# Mutational analysis of a minibinder against a conserved conjugative plasmid protein

A tyrosine on a helix near the target's C-terminus presented its broad aromatic side chain to the second helix of an 84-residue minibinder. The target was a conserved conjugative plasmid protein from Sulfolobaceae, and the site also took in a leucine-rich pocket and an N-terminal loop. However plausible, the structures and binding effects described here were computed, not measured.

Target sequence: MESSIVSLAGKILLILKEEDGITVTQLINRVNSGKDKHSATTVSKYIEYLEKEGLIRTLEERYGVAKKKKILLTEKGRIAAEYLTKINEIVLQ

Starting binder sequence: SRARKLGRELRRIVKRYGLSPSLQREFDRMVRTVMMFVNEDEMSDDLVVKIFLGIGDEIFKAAGILTEKVRREVERALRKALRS

This is the structural model for those sequences.
């Protein structure tokens, strides 16, 4: 669901609520599936912000010689995403 | 900011009812979520009021004290806080 009032940081949380554990590349693609486009650098800055706030954590997984970062909601992050969903519901009424 | 003004005013109103610690924590978390993830620059005054009035509705409903009179008083106070 697309919402014009939710910040990019909020969109990231809502995406992860639906698809926890996706890679950074997958997250960038999901963010950019809507009408607003954001650079990988911008999305990465918000990932860092959310991690500093304790709302997400990253996990590196090895794929041969390459490593991929996966992004997971923390308990605090899942709770925040649930409240943000409620706020969206309020807006739509 | 409008969200900060409305959050403070709603907190002042909620305080008068002496809610349980668990309801107070839920209230604080909802307000914080707005502060962190909602772009008030993209919103009309009416929409910002609607969000905070909705938070009030959820909290007062959970506390068993939500009435139309309470809701109207809260809305009036929130809109007044925006004008100050």
């Amino acid at each position: 669901m697309e919402s014009s009032i939710v910040s990019l940081a909020g969109k990231i949380l809502l995406i992860l609520k639906e698809e926890d554990g996706i890679t950074v590349t997958q997250l960038i693609n999901r963010v950019n599936s809507g009408k607003d486009k954001h650079s990988a650098t911008t999305v990465s800055k918000y990932i860092e912000y959310l991690e500093k706030e304790g709302l997400i954590r990253t996990l590196e997984e090895r794929y041969g010689v390459a490593k991929k970062k996966k992004i997971l909601l923390t308990e605090k992050g899942r709770i925040a995403a649930e409240y943000l969903t409620k706020i969206n519901e309020i807006v739509l009424q | 900011s409008r969200a900060r003004k409305l959050g403070r005013e709603l907190r002042r109103i909620v305080k008068r009812y002496g809610l349980s610690p668990s309801l107070q924590r839920e209230f604080d978390r909802m307000v914080r979520t707005v502060m962190m993830f909602v772009n008030e620059d993209e919103m009309s005054d009416d929409l910002v009021v609607k969000i905070f009035l909705g938070i009030g509705d959820e909290i007062f409903k959970a506390a068993g004290i939500l009435t139309e009179k309470v809701r109207r008083e809260v809305e009036r106070a929130l809109r007044k806080a925006l004008r100050s």

Each mutant was made from the baseline, the best design up to that point, and its mutations were carried forward only if predicted binding improved.

1. The Phe37→Tyr mutant was predicted to be a weaker binder than the baseline. On binder helix 2, Phe37 hydrogen-bonded through its backbone to target Ser7 and set its ring among Ala9, Gly10, Leu13, Leu50, Leu55 and Leu84. Tyrosine kept these contacts, although binder Met36 lost its hold on target Glu53. The added hydroxyl was probably costly to bury in so nonpolar a pocket.

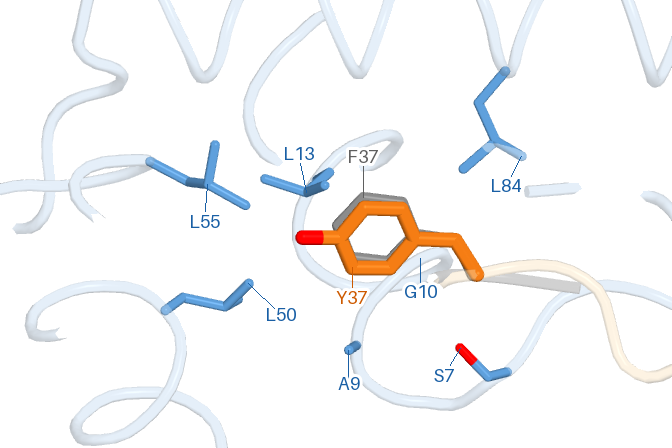
Phe37→Tyr, with the old side chain in gray, the new in orange, and target Ser7, Ala9, Gly10, Leu13, Leu50, Leu55 and Leu84 in blue. Dashes in these pictures mark polar contacts in a single prediction; the description keeps to bonds found in a majority of the models.

2. In mutant Val38→Leu + Val48→Ile, computed target binding was preserved. At binder loop position 38, the longer leucine reached target Val6 as well as Ile5, while position 48, on helix 3, made no lasting contact with either side chain. Binder Glu42 and Lys50 gained packing against target Ile5 and Gln93, respectively, but binder Val34 parted from target Ile87. Neither mutation was kept.

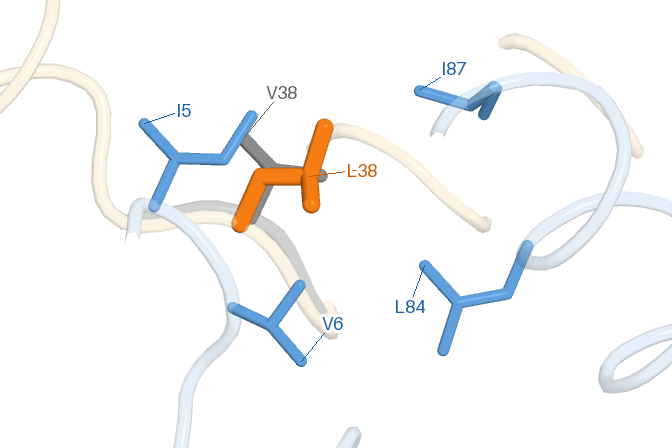
Val38→Leu, shown with target Ile5, Val6, Leu84 and Ile87.

3. With Thr33→Val, predicted binding came out stronger than for the baseline, and this mutant took its place. The threonine, on binder helix 2, had rested against target Tyr83, Leu84 and Ile87; valine retained these neighbours and added Ala80. Valine has nearly the shape of threonine but carries a methyl group in place of the hydroxyl, so the gain likely reflected a better match to this hydrophobic patch.

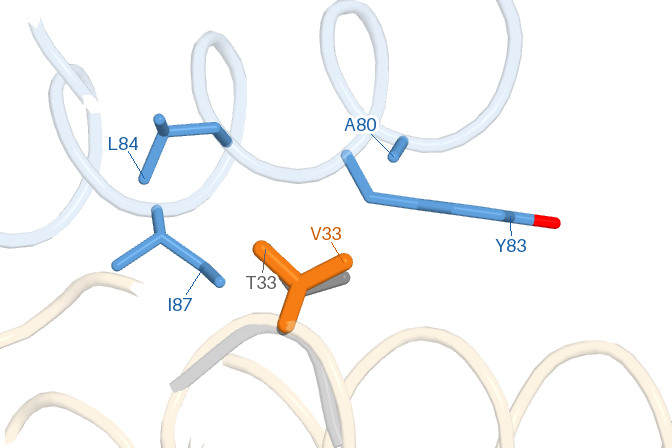
Thr33→Val, shown with target Ala80, Tyr83, Leu84 and Ile87.

4. Of the baseline and the Lys50→Arg + Ile55→Val mutant, the better predicted binder was the baseline, by a wide margin. Lys50, on binder helix 3, had lain along target Ile90 and Gln93 and hydrogen-bonded to the Gln93 backbone. Arginine lost that bond and only grazed Ile90 and Val91, while binder position 55 stayed at the fringe of target Ile90. The broad guanidinium group may have fitted poorly where the lysine amine had bound, though a cost from shortening Ile55 could not be excluded.

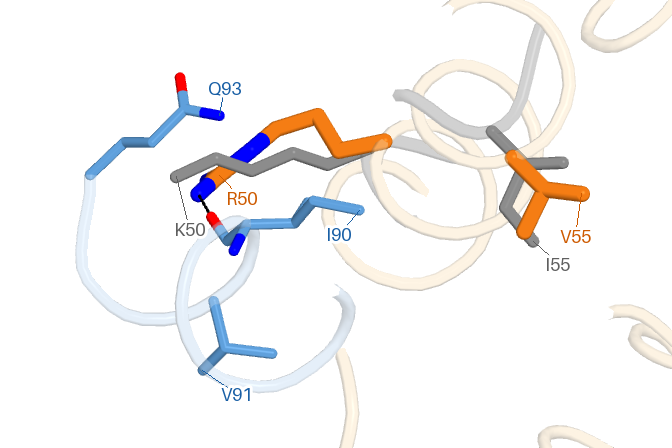
Lys50→Arg + Ile55→Val, shown with target Ile90, Val91 and Gln93.

5. The Arg29→Gly + Glu58→Ile mutant was modelled as a stronger binder and became the new baseline, with Val33 retained. On binder helix 2, glycine gave up most of the contact that Arg29 had made with target Tyr83. On helix 3, isoleucine settled against target Lys86, which Glu58 had scarcely reached, and binder Glu26 formed a salt bridge with the same lysine. Engaging both the hydrocarbon stem and the charged tip of Lys86 may have produced the gain, but neither mutation was tested alone.

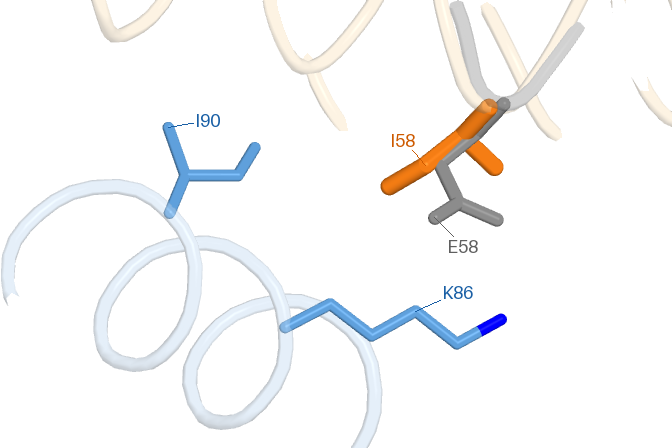
Glu58→Ile, shown with target Lys86 and Ile90.

6. In mutant Phe37→His, predicted target binding was diminished. Histidine kept the backbone bonds to target Ser7 and the contacts with Gly10, Leu13 and Leu84, but no longer met Ala9, Leu50 or Leu55. Target Ile87 exchanged binder Val33 for Ile51 and Ile55, and binder Met36 again left target Glu53. The smaller ring apparently underfilled the pocket and, like tyrosine, brought polar atoms among its leucines.

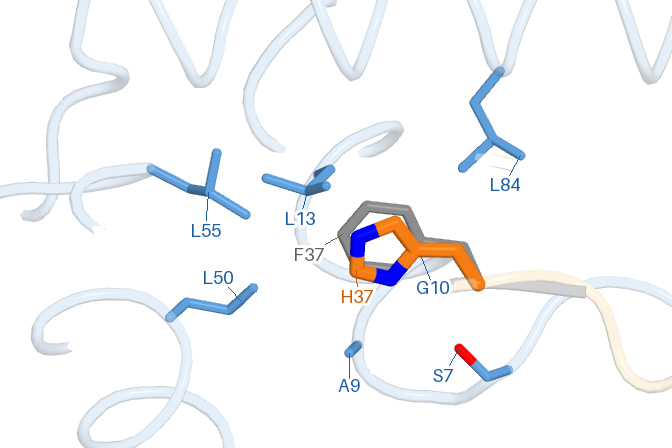
Phe37→His, shown with target Ser7, Ala9, Gly10, Leu13, Leu50, Leu55 and Leu84.

7. With Met43→Gly, computed binding came out about equal to that of the baseline. Removing this side chain from the binder loop all but ended its contact with target Ile5. Binder Glu42 and Leu47 met Ile5 instead, and Lys50 gained a hydrogen bond to the backbone of target Ile90, which may have made up for the loss.

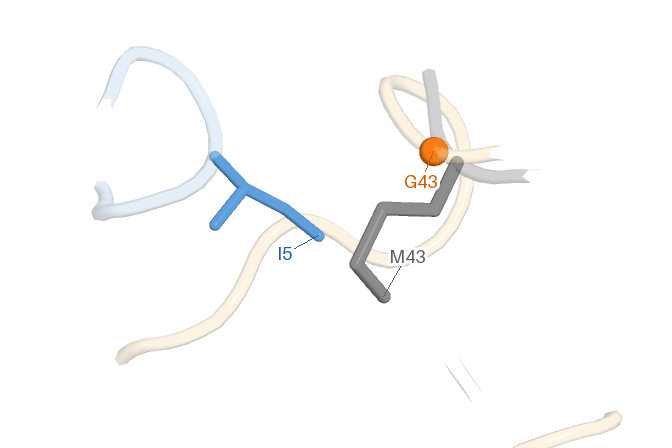
Met43→Gly, shown with target Ile5.

8. Between the baseline and the Arg32→Gln mutant, neither was predicted to bind better. Arg32, on binder helix 2, had formed a salt bridge with target Glu53 while lying near the positive charge of target Lys76. Neutral glutamine engaged neither. An attraction and a repulsion were thus removed together, and they may have roughly cancelled.

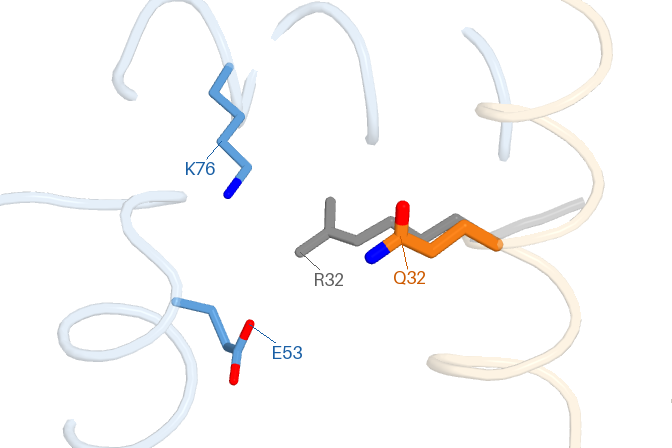
Arg32→Gln, shown with target Glu53 and Lys76.

9. The Glu26→Arg + Ile58→Met mutant was essentially no different from the baseline in predicted binding. At position 26 on binder helix 2, arginine still leaned against target Tyr83 but forfeited the salt bridge to Lys86. Methionine took over the isoleucine's nonpolar contact with that lysine. The salt bridge therefore seemed dispensable, unless the methionine had offset its loss.

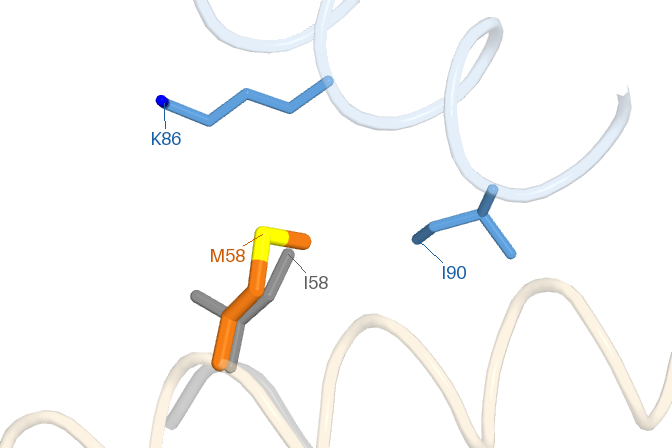
Ile58→Met, shown with target Lys86 and Ile90.

10. In mutant Asn39→Met, modelled target binding was preserved. Asn39, in the binder loop, shared a main-chain hydrogen bond with target Ile5 and lay against Ser7. Methionine kept both interactions and spread over Ile5 and Val6 as well. The extra nonpolar contact brought no evident benefit, perhaps because it remained partly exposed to solvent.

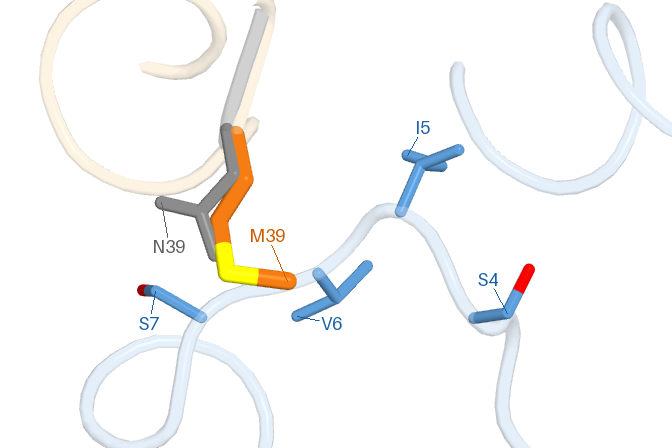
Asn39→Met, shown with target Ser4, Ile5, Val6 and Ser7.

11. With Glu42→Tyr, expected binding came out about level with that of the baseline. The glutamate, in the binder loop, had only brushed target Ser4, and tyrosine found no consistent partner. The position appeared too peripheral for an aromatic ring to bury useful surface.

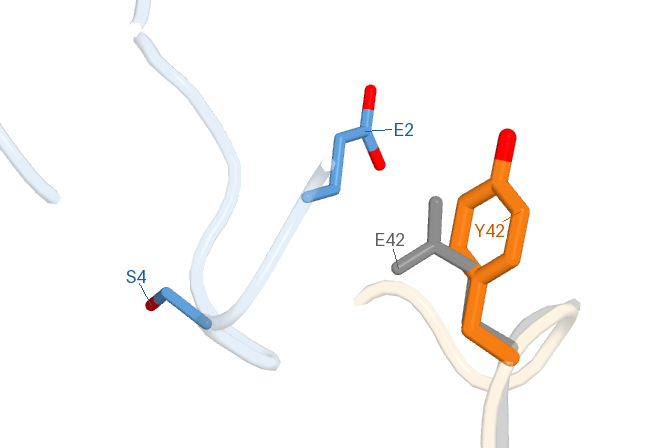
Glu42→Tyr, shown with target Glu2 and Ser4.

12. Of the baseline and the Phe37→Ile + Met43→Leu mutant, the baseline was predicted to be by far the better binder. Isoleucine maintained the backbone bonds to target Ser7 and still touched Gly10 and Leu84, but lost Ala9, Leu13, Leu50 and Leu55. Binder Leu43 met target Ile5 as methionine had. Since position 43 had tolerated even glycine, the likelier cause was that a short, branched side chain left much of the pocket empty, although Phe37→Ile was not tested alone.

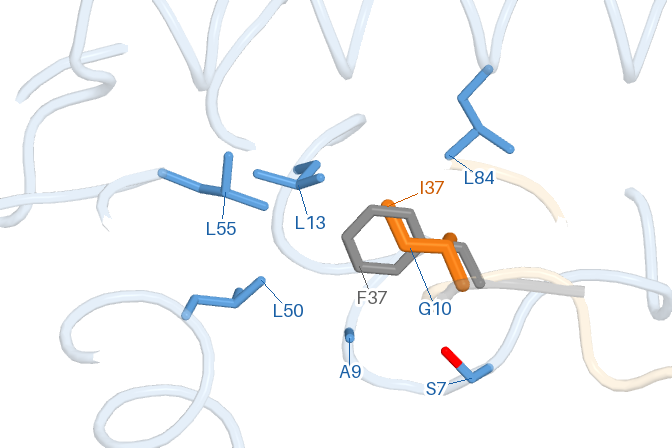
Phe37→Ile, shown with target Ser7, Ala9, Gly10, Leu13, Leu50, Leu55 and Leu84.

13. The Arg25→Tyr + Glu26→Phe mutant was computed to bind about as well as the baseline. On binder helix 2, position 25 remained in only glancing contact with target Tyr83. Phe26 kept the glutamate's contact with Tyr83 and replaced its salt bridge to Lys86 with nonpolar packing. That target lysine also gained binder Met30 as a neighbour and lost Ile58, suggesting an even exchange of partners.

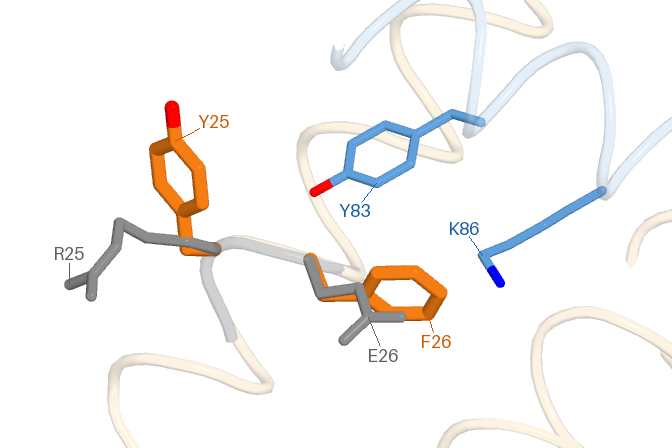
Arg25→Tyr + Glu26→Phe, shown with target Tyr83 and Lys86.

14. In mutant Val38→Met + Asn39→Tyr, predicted target binding was maintained. Both binder loop positions kept their earlier contacts, while Met38 extended to target Ile87 and Tyr39 covered Ile5 and Val6. Binder Ile55 also reached target Ile87, and Lys50 bonded to the backbone of target Ile90. These additions did not explain the unchanged outcome, which echoed the earlier enlargements of this loop.

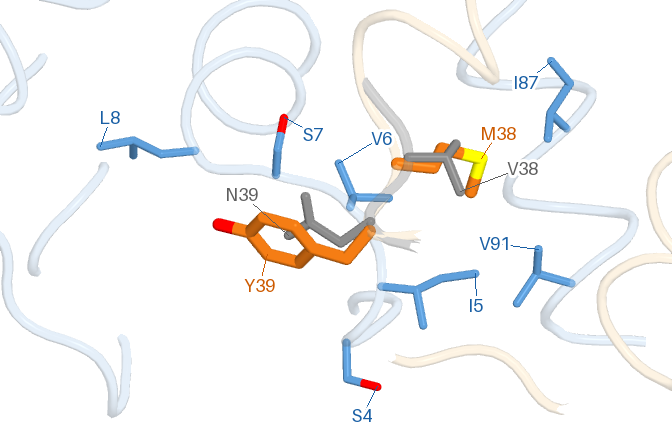
Val38→Met + Asn39→Tyr, shown with target Ser4, Ile5, Val6, Ser7, Leu8, Ile87 and Val91.

15. With Asn39→Ser, modelled binding came out much the same as for the baseline. The shorter side chain no longer rested on target Ser7, but the main-chain hydrogen bond to Ile5 persisted. Asparagine, methionine, tyrosine and serine had all supported that bond, which suggested that this binder position contributed chiefly through its backbone.

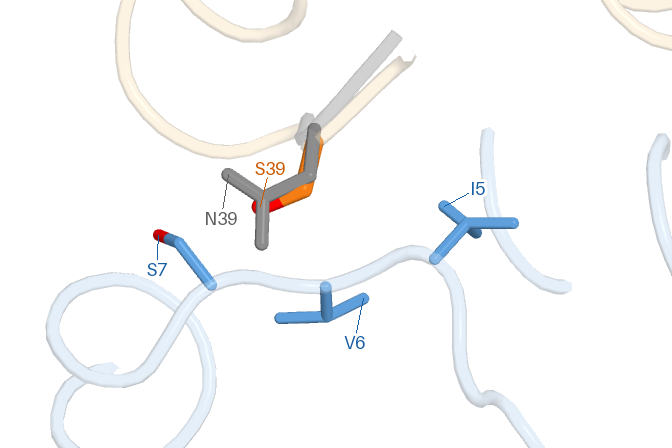
Asn39→Ser, shown with target Ile5, Val6 and Ser7.

16. Of the baseline and the Arg32→Glu mutant, neither emerged as the better predicted binder. Reversing the charge on the binder removed both the salt bridge with target Glu53 and the repulsion from Lys76, and glutamate formed no stable pairing with that lysine. As with glutamine, the result implied that charge at this position had little net effect.

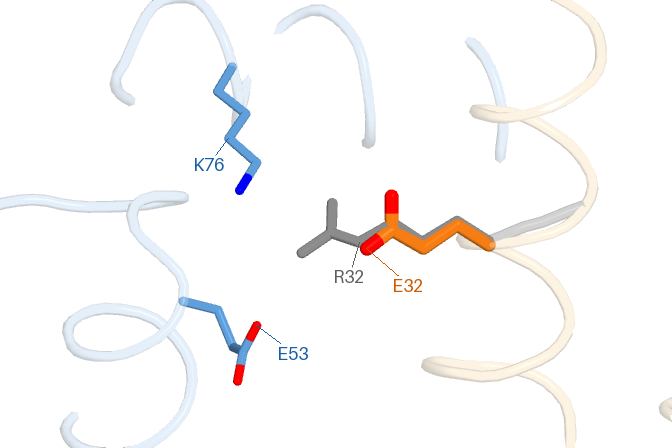
Arg32→Glu, shown with target Glu53 and Lys76.

The best design overall was mutant 5, which carried Arg29→Gly + Thr33→Val + Glu58→Ile. It was predicted to bind far better than the starting design, and its interface was modelled with confidence.

Final binder sequence: SRARKLGRELRRIVKRYGLSPSLQREFDGMVRVVMMFVNEDEMSDDLVVKIFLGIGDIIFKAAGILTEKVRREVERALRKALRS

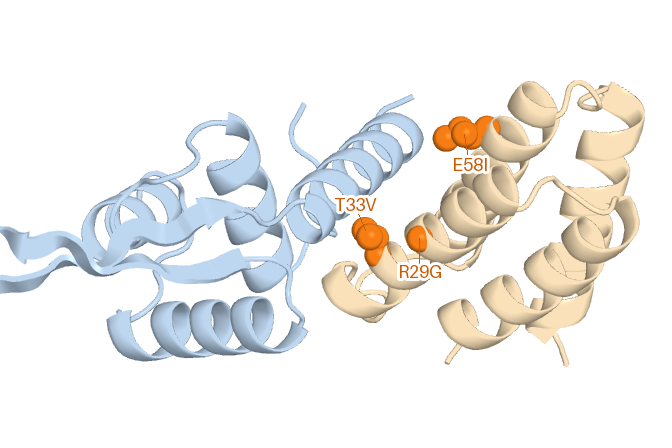
The whole final complex, with the target in pale blue, the binder in pale orange and the side chains that differ from the start as orange spheres.

Taken together, the predictions favored a binder anchored by nonpolar side chains on helix 2: phenylalanine at position 37 to fill the target's leucine-rich pocket, and valine at position 33 against target Ala80, Tyr83, Leu84 and Ile87. On helix 3 they favored lysine at position 50, bonded to the target's C-terminal backbone, and a hydrophobic residue at position 58 beside target Lys86. The evidence for those two positions came from paired mutations, with Ile58 arriving alongside Gly29.

The binder loop consistently held target Ile5 through the backbone of position 39, but larger side chains at 38, 39 and 42 brought no predicted gain, and the salt bridges from positions 26 and 32 appeared replaceable. The changes to avoid, according to the predictions, were a more polar ring at position 37, a return to threonine at 33 and, above all, the combinations Phe37→Ile + Met43→Leu and Lys50→Arg + Ile55→Val, which respectively left the pocket underfilled and released the target's C-terminus.